Scientist: The target is the Mop domain of ModE, a transcriptional regulator from Yersinia pestis. Its site spans several strands and neighbouring helices.

Target sequence: QTSARNQFFGTLIERDHQQVQQHVNILLSDGKTRLTAAITQQSADRLQLSAGKEVLALIKAPWVKLVT

Starting 93-residue minibinder: DSITIELPAAPANEPRDGEASVDVERNGVRAHVRAIYEGALSPSSWIYLLGLRLERGGEVREFLVFIESDTADEREAAERFAASYDFARALAQ

Colleague: All structures and mutation effects here are computed predictions, not measurements. Each step mutates the best binder so far, the reference.

Scientist: What does T4E+E6K+F66L+Y85V do to the complex? Binder F66 rests against target I26, A37, V55 and A57; binder Y85 hydrogen-bonds to target Q7 and covers target L56 and L58.

Colleague: It is predicted to weaken it greatly. No reliable pose emerges, so blaming the lost aromatic packing is only an inference.

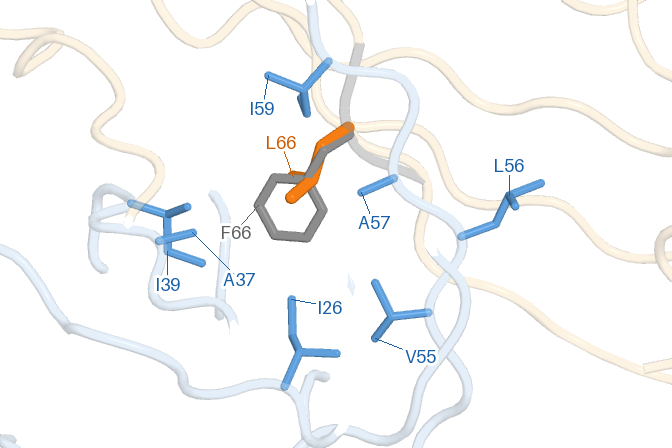
F66L near target I26, V55 and A57, with the old side chain gray, the new orange and target residues blue. Dashes in these pictures mark polar contacts in a single prediction; the text counts only contacts that most of the models share.

Scientist: Does E6D+G18E retain, exceed or fall short of the reference's binding? Both original residues only graze the target.

Colleague: It retains predicted binding. Binder D6 stays marginal and E18 finds no lasting partner, so little seems at stake.

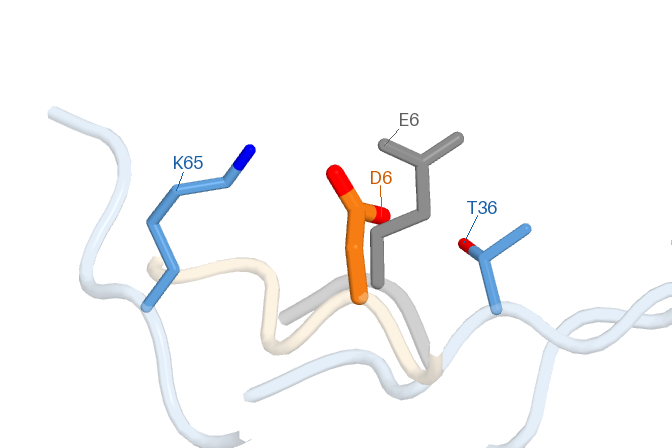
E6D near target T36 and K65.

Scientist: How does P8Y+L64Y fare? Binder P8 touches target W63, and binder L64 touches target L49 and V55.

Colleague: About equally, as modelled. Binder Y8 leaves the tryptophan, but Y64 reaches target L12, L49 and K53 and keeps its backbone hydrogen bonds, perhaps compensating.

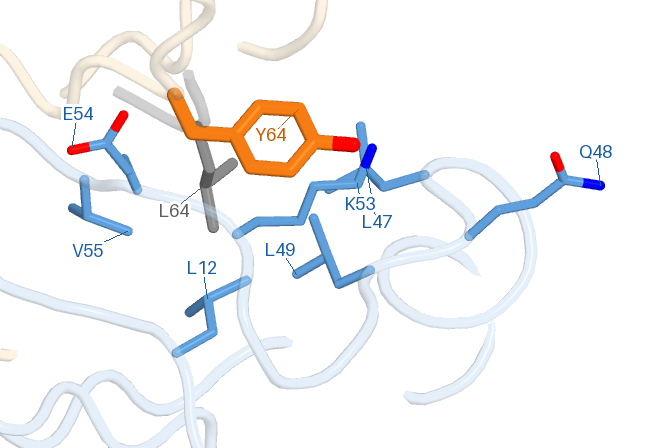
L64Y near target L12, L49 and K53.

Scientist: Characterise T4L+L7H+R34E+D70N. Binder L7 sits against target A37 and I59, while binder R34 bonds to target R46's backbone despite their like charges.

Colleague: Neutral: predicted binding is unaltered. Binder E34 forms a salt bridge with target R46, possibly offsetting the packing and backbone bond lost at binder H7.

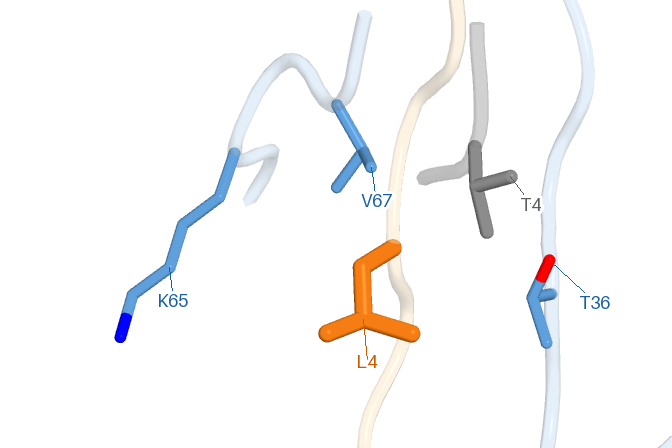
T4L near target T36, K65 and V67, with the old binder overlaid on the new pose.

Scientist: How does D1S+E19S+R34W+Y85T alter the interaction? Binder E19 salt-bridges target R46, and binder Y85 contacts target Q7, L56 and L58.

Colleague: The predicted interaction is greatly diminished, without a trustworthy pose. Losing binder Y85 is again a suspect, though not isolated.

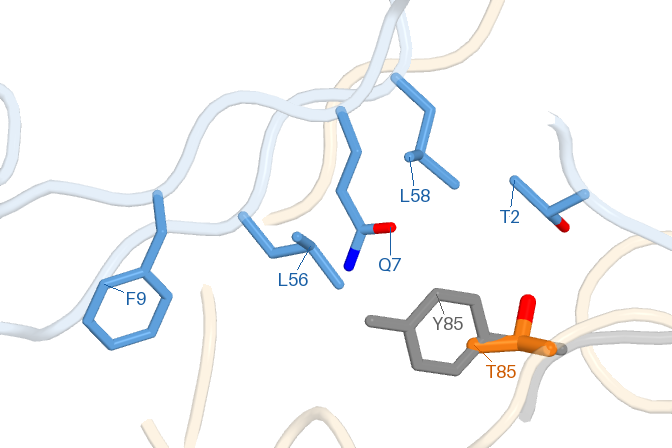
Y85T near target Q7, L56 and L58.

Scientist: What does I5M+L7T+G18E+Q93W do? Binder I5 and L7 pair with the strand around target T36; binder Q93 touches target F9.

Colleague: Nothing notable is predicted. Binder M5 shifts its backbone pairing to target T36 and A38, and binder W93 spreads around target F9. The strand apparently tolerates another alignment.

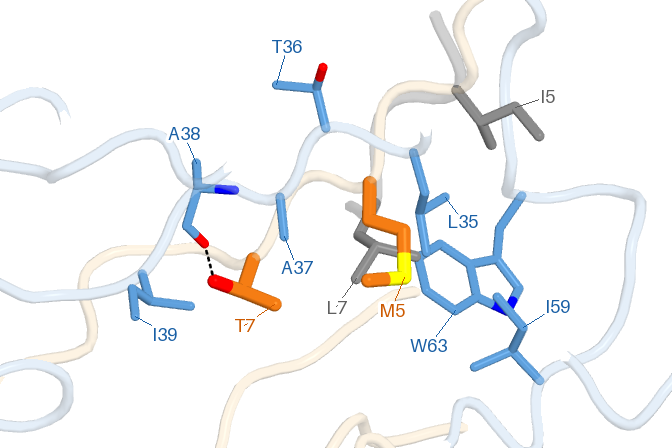
I5M+L7T near target L35, T36 and A38, with the old binder overlaid on the new pose.

Scientist: Where does I3Q+D17Q+E68F stand against the reference? Binder I3 touches target T33, binder D17 salt-bridges target R46, and binder E68 hydrogen-bonds to target W63.

Colleague: It retains predicted binding. Those contacts go, but new backbone bonds to target K32 and L58 may compensate.

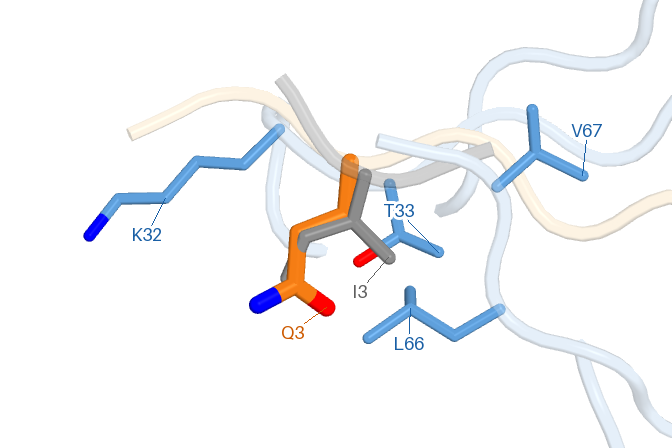
I3Q near target K32, T33 and L66.

Scientist: How does E62M+A90Y fare? Binder E62 brushes target E54, and binder A90 meets target F9.

Colleague: Worse, by prediction. Binder Y90 instead contacts target L56, which binder V65 loses, suggesting the tyrosine disturbs neighbouring packing.

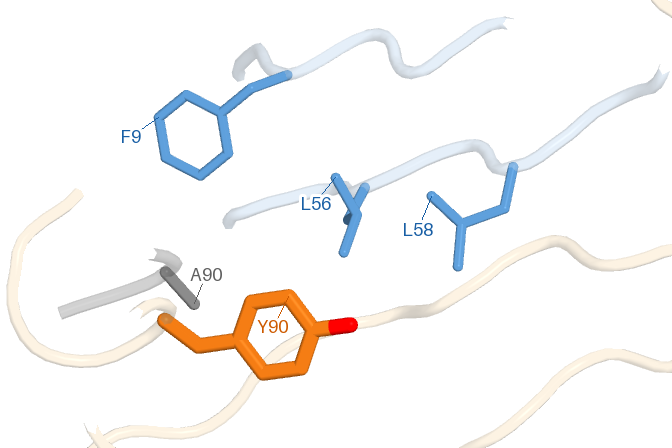
A90Y near target F9, L56 and L58.

Scientist: Characterise I5L+E38F+Q93E. Binder I5 touches target L35 and V64; binder E38 hydrogen-bonds to target T40 and S43.

Colleague: Neutral for predicted binding. Binder L5 adds target T33 and L66, while binder F38 loses steady contact, so gain and loss may cancel.

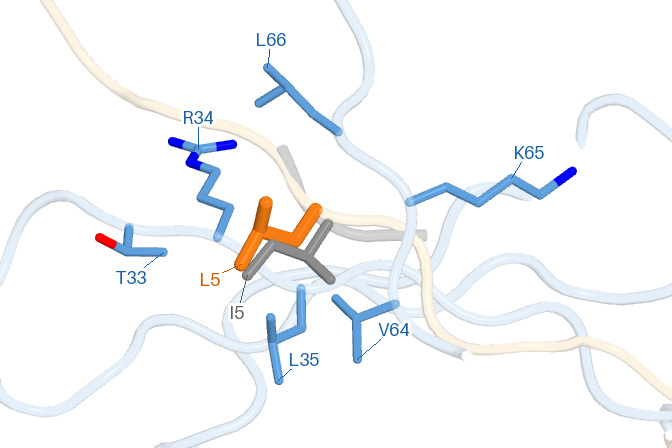
I5L near target T33, L35, V64 and L66.

Scientist: How does T4E+E19D+W46Y+Y85V alter the interaction? Binder T4 pairs with target V67, binder E19 with target R46, and binder Y85 with target Q7.

Colleague: The modelled interaction is diminished. Binder E4 gains a salt bridge to target R34, but binder D19 loses one and V85 disengages. Every step replacing binder Y85 has suffered, suggesting smaller side chains cannot cover its patch.

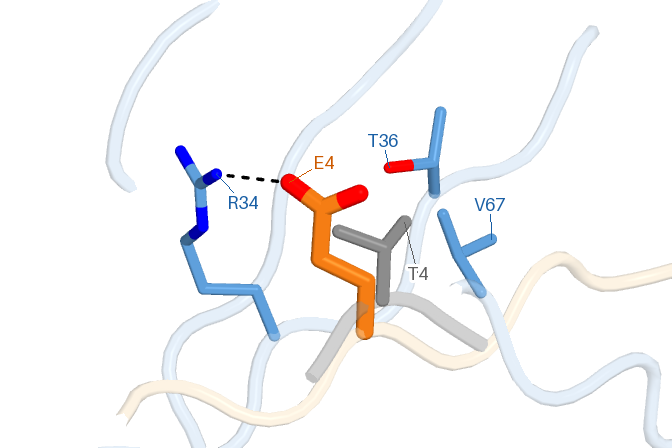
T4E near target R34, T36 and V67.

Scientist: What does I5L+I47M do? Binder I5 lies against target L35 and V64, and binder I47 against target W63.

Colleague: It strengthens the predicted complex and becomes the reference. Binder L5 again adds target T33 and L66, now with binder E38 intact; binder M47 grazes target I59. Broader hydrophobic packing may help, though neither mutation is isolated.

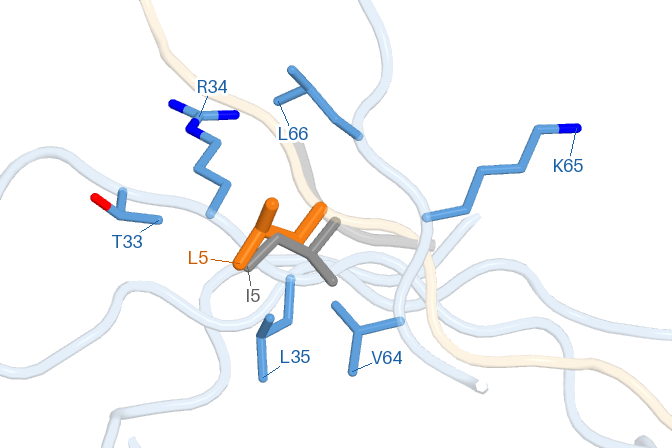
I5L near target T33, L35, V64 and L66.

Scientist: Does T4Y+F66I+E68N retain, exceed or fall short of that binding? Binder T4 contacts target V67, binder F66 the hydrophobic patch around target V55, and binder E68 target K60 and W63.

Colleague: It exceeds it in the prediction, and all three carry forward. Binder Y4 adds packing against target R34, and binder N68 hydrogen-bonds to target K60's backbone. Binder I66 touches less but keeps its backbone pairing, and its branched side chain generally suits strands. Any could contribute.

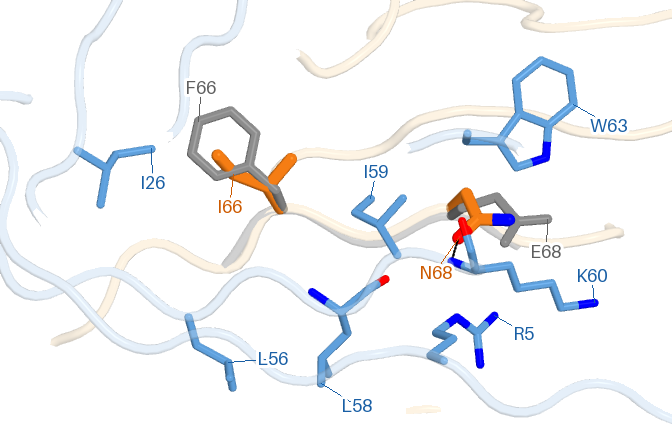
F66I+E68N near target L56, L58, I59 and K60.

Scientist: How does P8L+R16T+E62D+A90F fare? Binder P8 touches target W63, binder E62 salt-bridges target K53, and binder A90 touches target F9.

Colleague: About equally, as computed. Binder L8 gains a backbone bond to target W63, perhaps balancing the lost salt bridge. Binder F90 keeps target F9, so bulk alone cannot explain the earlier A90Y step.

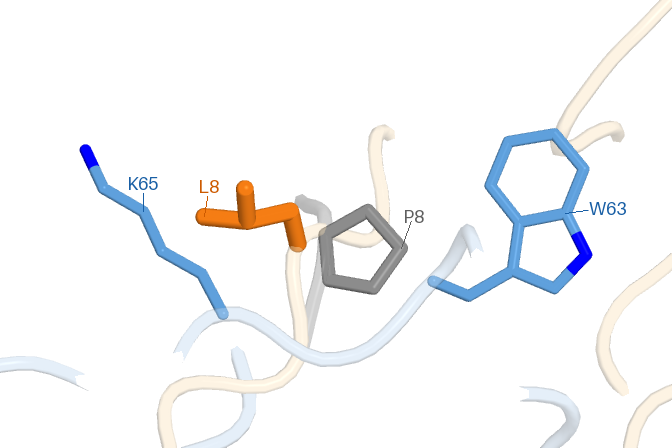
P8L near target W63 and K65.

Scientist: Characterise L5I+I66L+A90L. Binder L5's partners include target L35 and L66; binder I66 meets target V55 and A57.

Colleague: Neutral in the model. Binder I5 loses target L66, but the other two positions keep their partners. Similar aliphatic residues seem interchangeable here, making F66L a less likely culprit in the first step.

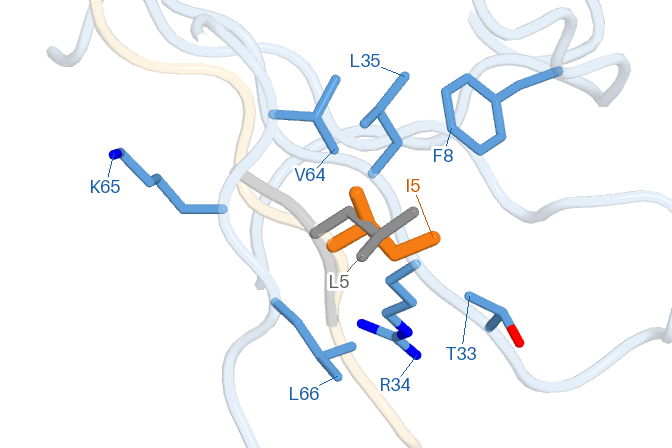
L5I near target F8, L35, V64 and L66.

Scientist: How does Y4T+E6Q+I36R alter the interaction? Binder Y4 leans on target R34 and V67, and binder I36 on target R46 and L47.

Colleague: The predicted interaction is diminished. Binder T4 keeps only its backbone bond. Binder R36 hydrogen-bonds to target Q42 and S43, but leaves target L47 and brings positive charge beside target R46. Lost packing and repulsion are both plausible causes.

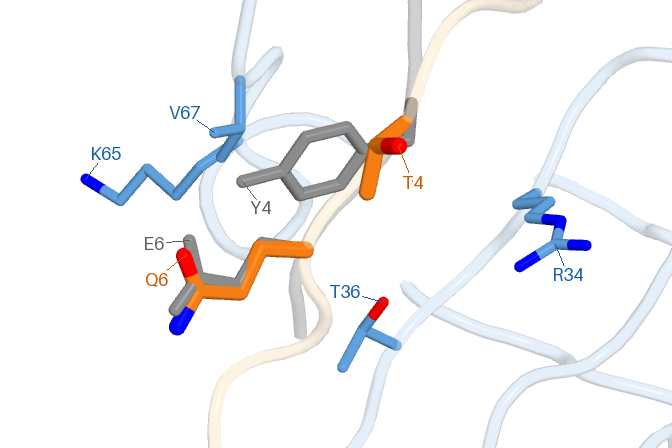
Y4T+E6Q near target R34, K65 and V67.

Scientist: What does L7Y+R34E+I36D+Q93Y do? Binder L7 contacts target L35, A37 and I59; binder R34 and I36 both meet target R46.

Colleague: It weakens the modelled complex. Binder Y7 moves to target A38 and I39, and binder E34 disengages. Binder D36 salt-bridges target R46, yet steps with either charge there have lost, hinting that a hydrophobic residue suits it.

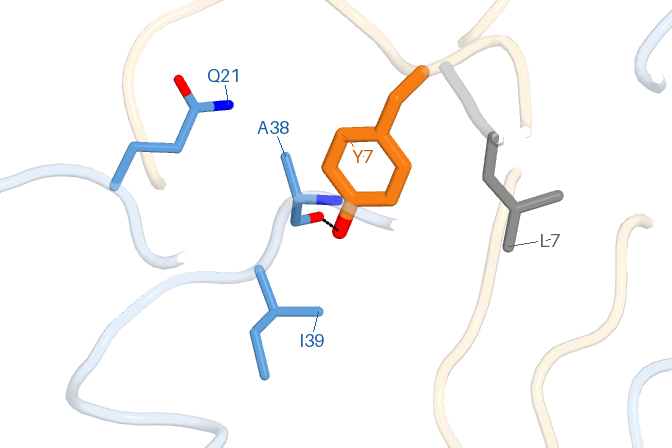
L7Y near target Q21, A38 and I39, with the old binder overlaid on the new pose.

Scientist: Where does E6K+G51N stand? Binder E6 pairs with target K65's backbone and touches target V67; binder G51 skims target L47.

Colleague: It retains predicted binding. Both new residues make only glancing contact; new contacts with target Q21, T40 and W63 may compensate.

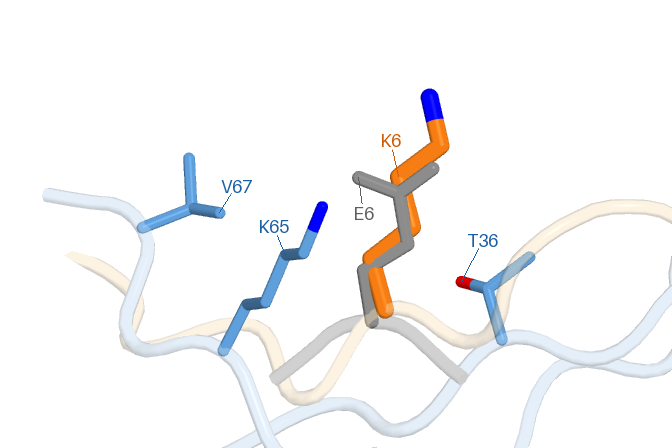
E6K near target T36, K65 and V67.

Scientist: How does I3R+E6K+G18R+I67L fare? Binder I3 only grazes the target, binder E6 and G18 bond through their backbones to target K65 and R46 respectively, and binder I67 touches target R5 and L58.

Colleague: Better, by prediction, so all four are kept. Binder R3 reaches target T68, binder K6 and L67 preserve their contacts, and binder R18 merely brushes target R46. Elsewhere, binder M47 settles against target I59. These modest changes do not clearly explain the gain.

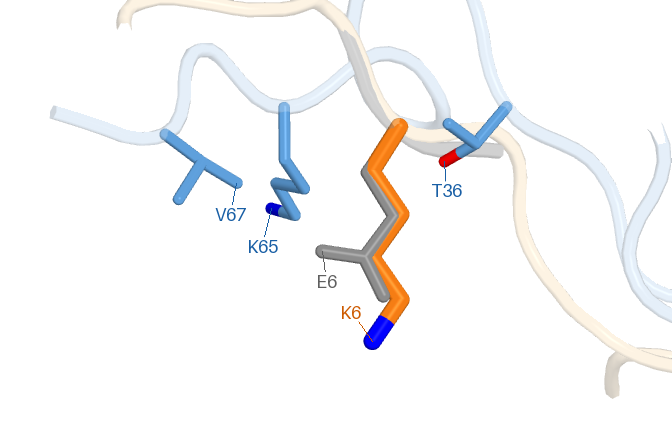
E6K near target T36, K65 and V67.

Scientist: Which design is best overall?

Colleague: The one carrying I3R+T4Y+I5L+E6K+G18R+I47M+F66I+I67L+E68N, predicted to be far better than the start, with a confidently modelled interface.

Its sequence: DSRYLKLPAAPANEPRDREASVDVERNGVRAHVRAIYEGALSPSSWMYLLGLRLERGGEVREFLVILNSDTADEREAAERFAASYDFARALAQ

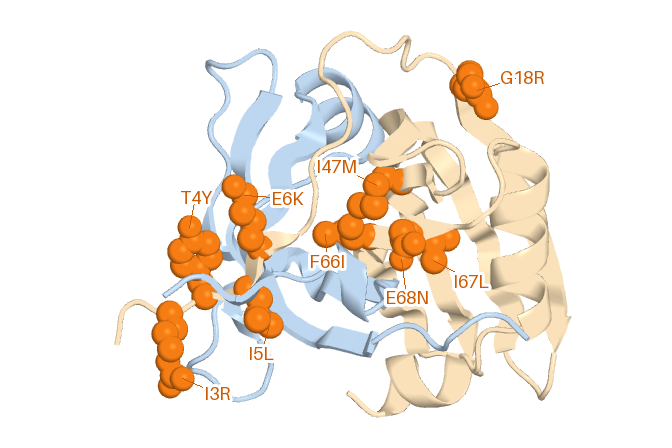
The whole final complex, with the target pale blue, the binder pale orange and side chains differing from the start as orange spheres.

Scientist: What does this target want from a binder?

Colleague: The predictions favour backbone pairing through binder positions 4 to 7, 64, 66 and 68, with aliphatic side chains at 5, 7 and 66 facing the target's hydrophobic residues. They also favour binder Y85 over target Q7, L56 and L58, and hydrophobic binder I36 against target R46 and L47. Binder Y4 adds packing and N68 adds hydrogen bonding, while binder R61 and E62 complement target E54 and K53.

They argue against shrinking binder Y85, charging position 36, or trading packing for salt bridges. Because the mutations come in groups, each single-position preference remains an inference.